Interviewer: The target is a DUF1830 domain-containing protein from Chroococcaceae: MDFPDDFQPRQIVYLENNNQRLYAEVIQVVDSRQMCWVRPLILVTFPSDPSVTFEQLPSVTDLRSTADLFWHSTLFRPALDTEVIPFLVGQTATEPSVETNPIDIAQLNQFVRRVWQAYQDAQRVKFES

The starting antibody Fv, numbered sequentially along each chain, is: VH: EVQLVESGGGLIQPGGSLRLSCAASGLEIEYYDMHWVRQAPGKGLEWVSVLWNEGTTHYADSVKGRFTISRNNSKNTLYLQMNSLRAEDTAIYYCARSILFIIDSWGQGTLVTVSS VL: DIQMTQSPSSVSASVGDRVTITCRASQGISIWLAWYQQKPGKAPQLLIYAASVLHSGVPPRFSGSGSGTDFTLTITSLQPEDFASYYCQQYDVLGPYTFGGGTKVEIK

Here is the predicted structure of the unmutated complex.
């Protein structure tokens, strides 16, 4: 139930919305505020129709050069390194690590906005009903 | 270096219309959330509108139905079309960019004065 | 809309002083609060986001704290370039963003 007690720096975690997962590395946990500081690694988009897809292959966006996220620790789920390593091996650093790709930033922004809105909508339902 | 340069401000009578422009350099506005924020003379900041990077918009209630935010990606320019202007719309209008919802870059502003 | 009440509206201070500015939200906004500095005749500039995280290039004499409804900006040793207006801004609700009324820090 309480995710902040389980998370440690360098642990891999994810946020999920629909058929997408944002995998990130924990940089710091702020227990008193139920927040954690994470560094995005990859955004994985799984095929939405399982009947036509095999493991060809979730779409992967490398987010390591984008921006850190400070977010509610309760919304993250723990991930095994083995969930992420296959995607990272296929995404060897082909770009300069210091330059940010604006398309990748846009994808991060859009995903986090969707998670944010879903979280806010859930809070409103709790207080309105 | 990110630069946002607003233009198109001026003196207009109540009920008039005016179109503000914000020319961007050092960033491609297509990929960012873009905002207009205003500041009446001697007063605080008031958020006006956002154009989310995927193309949807949101407006402050005080301007909804009168103002329209838009962009031209090939010109790398953000716009604010202001119709049915009122005296209370008098302000410096700033163009701004946000990343992860945090406004981190501002233009220098352009003054709009609405008076009879 | 979330109302942001900022105090004081102005403060007179000397170089080297410690200045504290408070900001209160009309409802809980977690840590989703930013602070901006605006020098006379200039555009605002981001100082702090997520209540306590310094924006790149911001001197460590600036600090932010708080969560929920009550937030504080502290300048621990005021410098001549710090005489400006300061605004808090919530971004918990992503439309409309709302700003505090501002605090003007003036030379005593």
């Amino acid at each position: 139930m309480d995710f902040p007690d389980d998370f440690q720096p360098r642990q891999i975690v994810y946020l999920e919305n629909n058929n997408q997962r944002l995998y990130a590395e924990v940089i710091q946990v702020v227990d008193s505020r139920q927040m954690c500081w994470v560094r995005p690694l990859i955004l994985v988009t799984f095929p939405s129709d399982p009947s036509v897809t095999f493991e060809q292959l979730p779409s992967v966006t490398d987010l390591r050069s984008t921006a850190d996220l400070f977010w509610h620790s309760t919304l993250f789920r723990p991930a095994l390194d083995t969930e992420v390593i296959p995607f990272l091996v296929g995404q060897t650093a082909t770009e300069p690590s210091v330059e940010t790709n604006p398309i990748d930033i846009a994808q991060l922004n859009q995903f986090v906005r969707r998670v944010w809105q879903a979280y806010q909508d859930a809070q409103r339902v709790k207080f309105e009903s | 270096e990110v630069q946002l340069v607003e233009s198109g401000g001026g003196l207009i009578q109540p009920g008039g219309s005016l179109r503000l422009s914000c020319a961007a350099s050092g960033l491609e506005i297509e990929y960012y959330d873009m905002h207009w924020v205003r500041q009446a003379p001697g007063k605080g900041l008031e958020w006006v509108s956002v154009l989310w990077n995927e193309g949807t918009t949101h407006y402050a209630d005080s301007v909804k139905g009168r103002f329209t935010i838009s962009r031209n990606n090939s010109k790398n320019t953000l716009y604010l079309q202001m119709n049915s202007l009122r005296a209370e719309d008098t302000a410096i209008y700033y163009c701004a960019r946000s990343i992860l919802f945090i406004i981190d870059s501002w233009g220098q502003g352009t003054l709009v004065t609405v008076s009879s | 809309d979330i109302q942001m009440t900022q105090s004081p509206s102005s403060v007179s201070a000397s170089v080297g002083d410690r200045v504290t500015i408070t900001c209160r939200a009309s409802q809980g906004i977690s840590i989703w609060l930013a602070w901006y500095q605006q020098k006379p005749g200039k555009a605002p500039q981001l100082l702090i986001y997520a209540a306590s995280v310094l924006h790149s290039g911001v001197p460590p004499r600036f600090s932010g704290s708080g969560s929920g409804t009550d937030f504080t900006l502290t300048i621990t040793s005021l410098q001549p370039e710090d005489f400006a207006s300061y605004y808090c801004q919530q971004y918990d609700v992503l439309g409309p963003y709302t700003f505090g009324g501002g605090t003007k820090v003036e030379i005593k």

Designer: All structures and binding effects here are computed predictions, not measurements.

Interviewer: Is there any binding benefit from heavy-chain I99S?

Designer: None, it's a predicted liability, so the parent sequence stays. I99, in CDR-H3, only grazes target I105 and N109, yet the serine variant has no reliable placement on the target. Such faint contacts hardly explain that; perhaps isoleucine's bulk supports the loop.

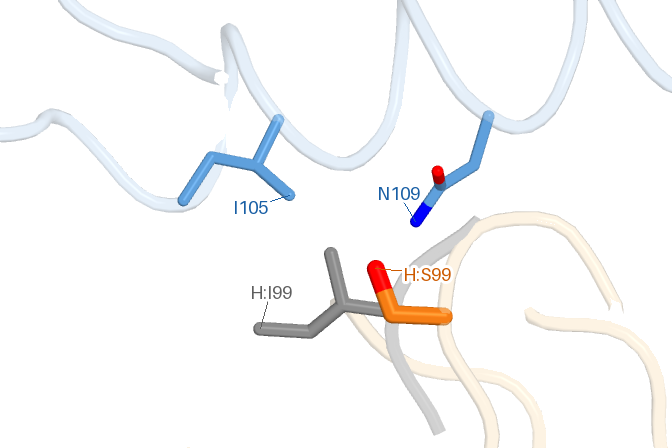
Heavy-chain I99S near target I105 and N109, with the old side chain gray, the new one orange and target residues blue. The close-ups each come from a single predicted structure, whose polar contacts are dashed; the discussion ignores those that don't recur across predictions.

Interviewer: Would heavy-chain W52F make the binder better?

Designer: Probably, yes: predicted binding improves, and this becomes the parent sequence. In CDR-H2, the smaller ring rests against target R113 just as tryptophan does. Meanwhile, heavy-chain N53 loses its hydrogen bond to target Q110, and heavy-chain L100 its packing against target N109, so the contacts don't explain the gain.

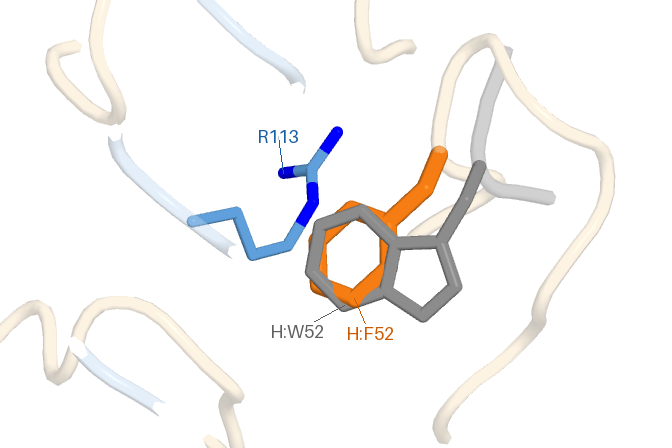
Heavy-chain W52F beside target R113.

Interviewer: Would heavy-chain L100G with light-chain S30I tighten or loosen the grip?

Designer: Loosen it greatly, the prediction says, so neither is kept. L100, in CDR-H3, lies against target L108 and makes a backbone hydrogen bond to target N109, while S30, in CDR-L1, just brushes target H72. No convincing complex emerges for the pair. Glycine removes a hydrophobic side chain and makes the backbone more flexible, a plausible cause, though the isoleucine may contribute.

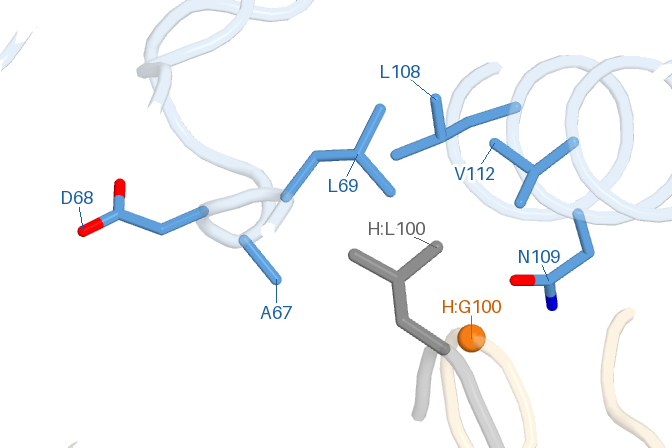
Heavy-chain L100G among target A67, D68, L69, L108, N109 and V112.

Interviewer: Give a verdict on heavy-chain E28Q plus Y31W: tighter, looser or the same?

Designer: Much looser, as modelled, and both are dropped. In CDR-H1, E28 skims target P102, whereas Y31 covers target P102, I103 and A106, a nonpolar patch on a helix. The variant's position is uncertain. Tryptophan may be too bulky there, but this step can't separate that from the loss of E28's charge.

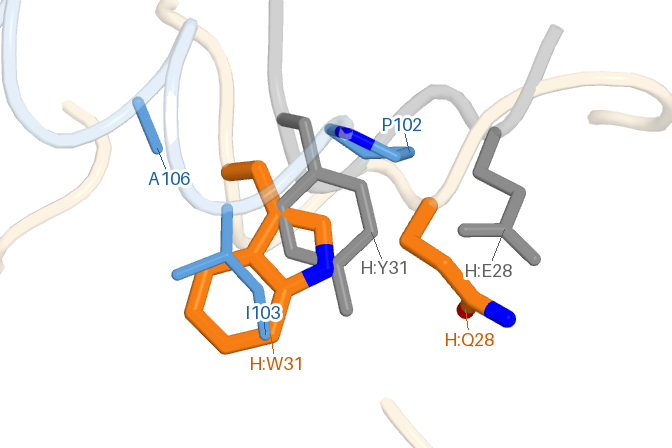
Heavy-chain Y31W and E28Q with target P102, I103 and A106.

Interviewer: Does heavy-chain F52Y with light-chain L94M lose or gain affinity relative to the parent sequence?

Designer: It loses a great deal of predicted affinity, so the parent sequence stands. F52 meets target R113, and L94, in CDR-L3, meets target R113, W116 and Q117. Adding a hydroxyl to one and making the other longer and more flexible could disturb the fit around that arginine. Without a dependable structure or separate variants, I can't apportion blame.

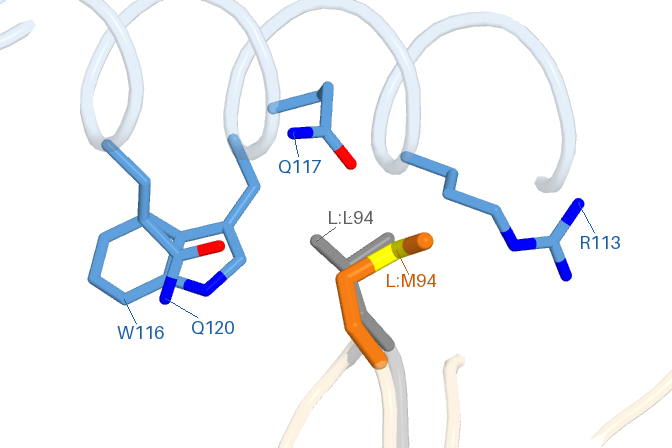
Light-chain L94M with target R113, W116, Q117 and Q120.

Interviewer: What about heavy-chain D33M with L100I? Worth it?

Designer: Probably not; binding is predicted to fall steeply, and neither carries forward. D33, in CDR-H1, forms a salt bridge with target R113 and a hydrogen bond with target N109, which methionine is ill suited to replace. Isoleucine branches closer to the backbone than leucine and might sit differently against target L108. The variant can't be placed well enough to tell.

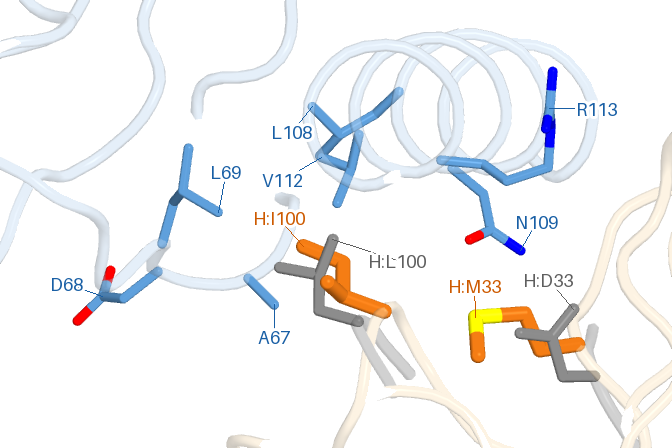
Heavy-chain L100I and D33M with target A67, D68, L69, L108, N109, V112 and R113.

Interviewer: Any benefit from heavy-chain D33M alone?

Designer: None. It's a severe predicted liability, again without a credible bound arrangement, so D33 stays. Target R113 and N109 apparently favor a short, negatively charged partner over a nonpolar one. This replacement is enough to account for the previous step's loss, leaving the effect of L100I unknown.

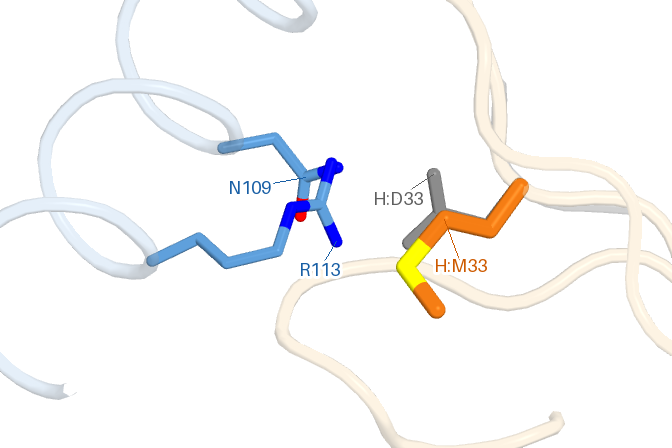
Heavy-chain D33M laid onto the earlier design's pose, beside target N109 and R113.

Interviewer: Would heavy-chain T56G with light-chain S30G make the binder better?

Designer: Probably, yes. Computed binding improves, and both join the parent sequence. Position 56, in CDR-H2, makes no lasting target contact before or after, and light-chain G30 gives up serine's faint touch on target H72. However, light-chain I31 now meets target R33, and heavy-chain L100 regains its packing against target N109. The glycines may let the loops settle differently, though neither can take individual credit.

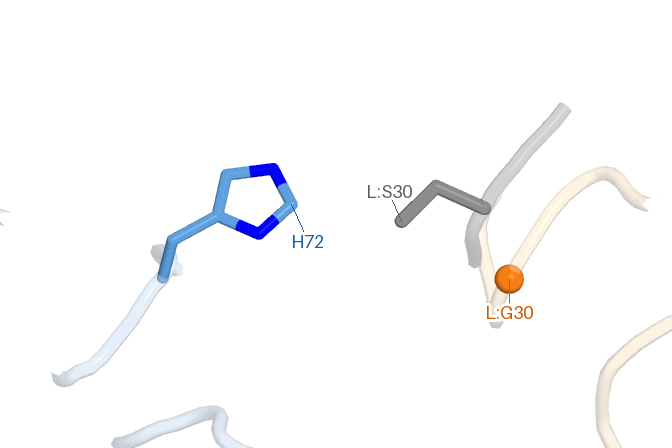
Light-chain S30G near target H72.

Interviewer: Would heavy-chain F101Y with light-chain D92W tighten or loosen the grip?

Designer: It's expected to loosen sharply, so both are discarded. F101, in CDR-H3, presses against target V112 and R113, while D92, in CDR-L3, scarcely reaches target W116. The variant yields no trustworthy complex. A hydroxyl could be costly beside valine, or the large tryptophan could crowd the interface.

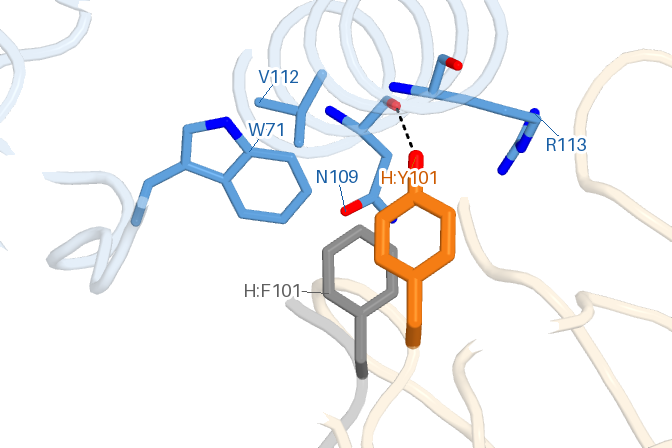
Heavy-chain F101Y with target W71, N109, V112 and R113.

Interviewer: Your verdict on heavy-chain F101L: tighter, looser or the same?

Designer: Far looser in the prediction, so F101 remains. Leucine is still hydrophobic, yet the binder no longer finds a well-defined position. I infer that target V112 and R113 suit the reach and flat face of an unmodified phenyl ring, which would also fit the tyrosine result.

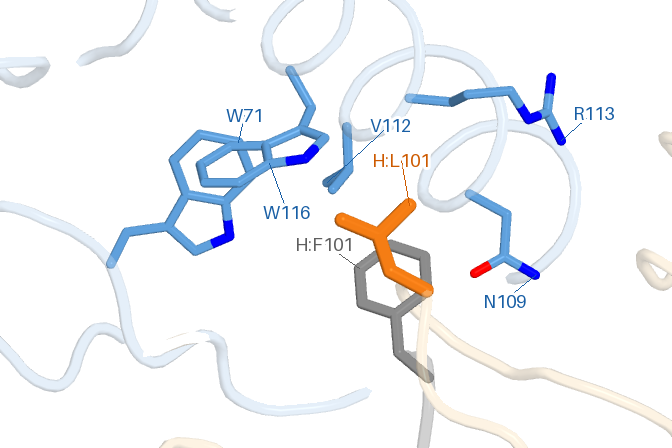
Heavy-chain F101L with target W71, N109, V112, R113 and W116.

Interviewer: Does light-chain W32Y plus L94M lose or gain affinity?

Designer: It loses predicted affinity, and the parent sequence is unchanged. W32, in CDR-L1, lies against target W71 and H72. Tyrosine keeps W71, trades H72 for target M35 and hydrogen-bonds to the backbone of target F70. M94 touches target R113 as leucine does, and heavy-chain N53 shifts from target Q110 to A106. These contacts show no obvious cause, and a new hydrogen bond evidently doesn't guarantee a gain.

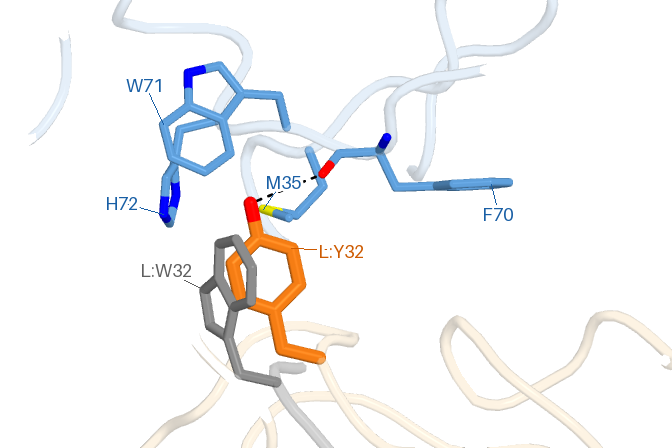
Light-chain W32Y with target M35, F70, W71 and H72.

Interviewer: Is heavy-chain Y31T worth making?

Designer: Probably not; a large drop in binding is predicted, so tyrosine stays. Threonine still touches target P102 and A106 but no longer reaches I103. That suggests this nonpolar patch needs the coverage tyrosine provides, although the earlier variant containing tryptophan gives no support for going larger.

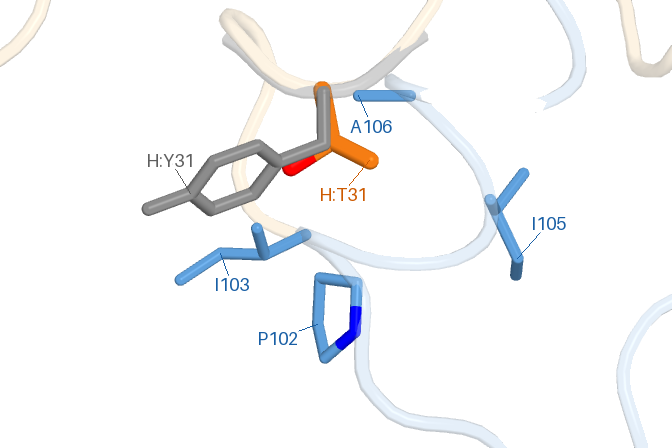
Heavy-chain Y31T with target P102, I103, I105 and A106.

Interviewer: Any binding benefit from heavy-chain E30R with light-chain Y49F?

Designer: Yes, a predicted benefit, and both enter the parent sequence. Heavy-chain position 30, in CDR-H1, has no persistent target contact with either side chain. Light-chain position 49, in the framework, goes from no stable contact to a light touch on target F70. Shedding the hydroxyl may suit that nonpolar neighbor, or the charge reversal may act at a distance; the contacts don't settle it.

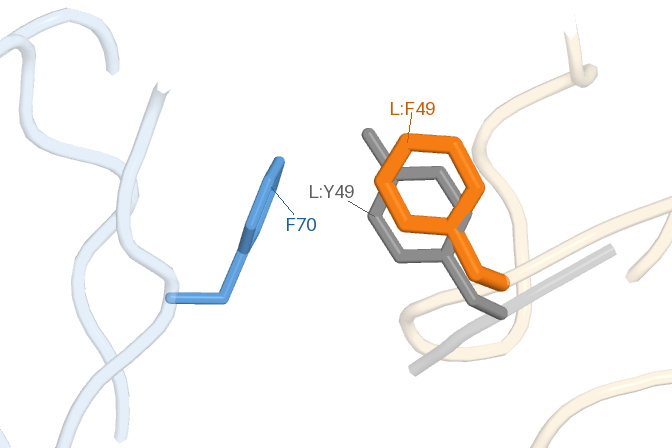
Light-chain Y49F near target F70.

Interviewer: Would heavy-chain E54Q make the binder better?

Designer: Probably not; it looks far worse as modelled, so E54 is retained. This CDR-H2 glutamate lies along target Q110 and R113 and forms a salt bridge with the arginine. Glutamine has nearly the same shape but no charge, and the variant has no clear binding mode. That points to the negative charge as what matters.

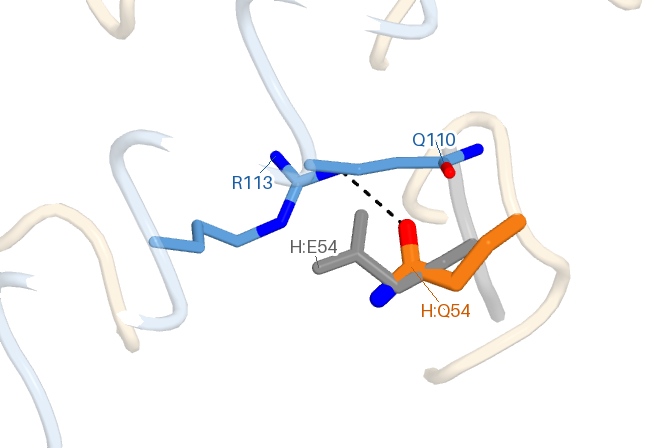
Heavy-chain E54Q with target Q110 and R113.

Interviewer: Would light-chain V93P tighten or loosen the grip?

Designer: Tighten it, by the prediction, and it's kept. V93, in CDR-L3, nestles against target W71, R113 and W116. Proline keeps both tryptophans and engages R113 through a backbone hydrogen bond. Light-chain D92 gains a hydrogen bond to target W116, while target N109 gains a backbone hydrogen bond with heavy-chain L100 and packing from heavy-chain F101. Proline's rigidity may hold the loop in a favorable shape.

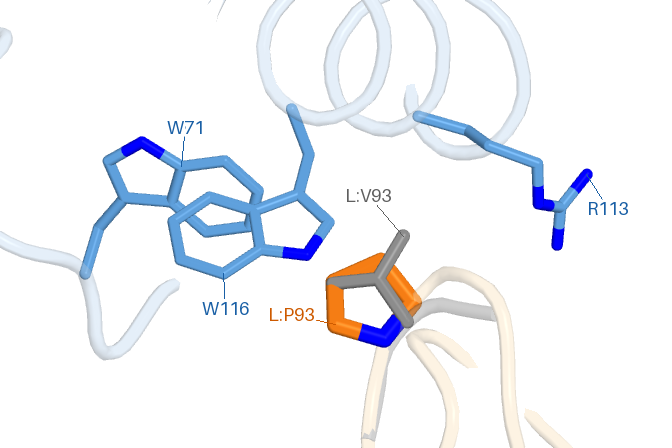
Light-chain V93P with target W71, R113 and W116.

Interviewer: Which design comes out best overall?

Designer: The one carrying heavy-chain E30R, W52F and T56G with light-chain S30G, Y49F and V93P. It is predicted to bind far better than the start, with a confidently modelled interface. Its sequence is: VH: EVQLVESGGGLIQPGGSLRLSCAASGLEIRYYDMHWVRQAPGKGLEWVSVLFNEGGTHYADSVKGRFTISRNNSKNTLYLQMNSLRAEDTAIYYCARSILFIIDSWGQGTLVTVSS VL: DIQMTQSPSSVSASVGDRVTITCRASQGIGIWLAWYQQKPGKAPQLLIFAASVLHSGVPPRFSGSGSGTDFTLTITSLQPEDFASYYCQQYDPLGPYTFGGGTKVEIK

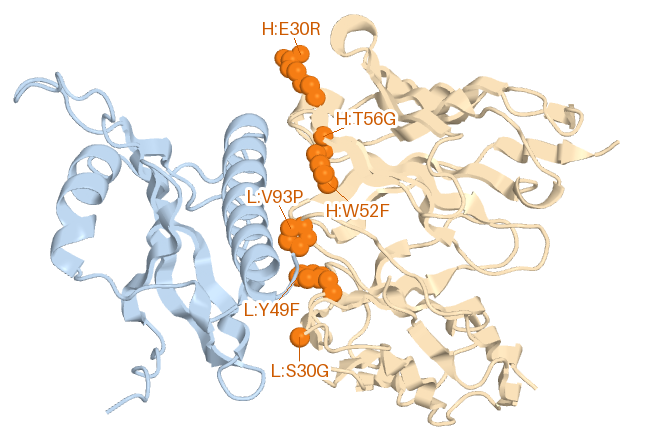
The whole final complex, with the target pale blue, the binder pale orange and side chains that differ from the start as orange spheres.

Interviewer: What does this target want from a binder?

Designer: The predictions favor negative charges at heavy-chain D33 and E54 around target R113, with heavy-chain F52 alongside. Along the same helical stretch, they favor heavy-chain Y31 over target P102, I103 and A106, and heavy-chain F101 against target N109 and V112. Heavy-chain L100 covers target L108, though it is never replaced alone.

In the favored light chain, I31, W32 and F49 offer hydrophobic surfaces to the patch around target M35, F70 and W71, while D92, P93 and L94 surround target W116. Of these, only the proline's benefit is isolated.

The predictions argue against removing either charge facing R113, or shrinking heavy-chain Y31, I99 or F101. They favor preserving that core and making modest adjustments to the loops and rim around it.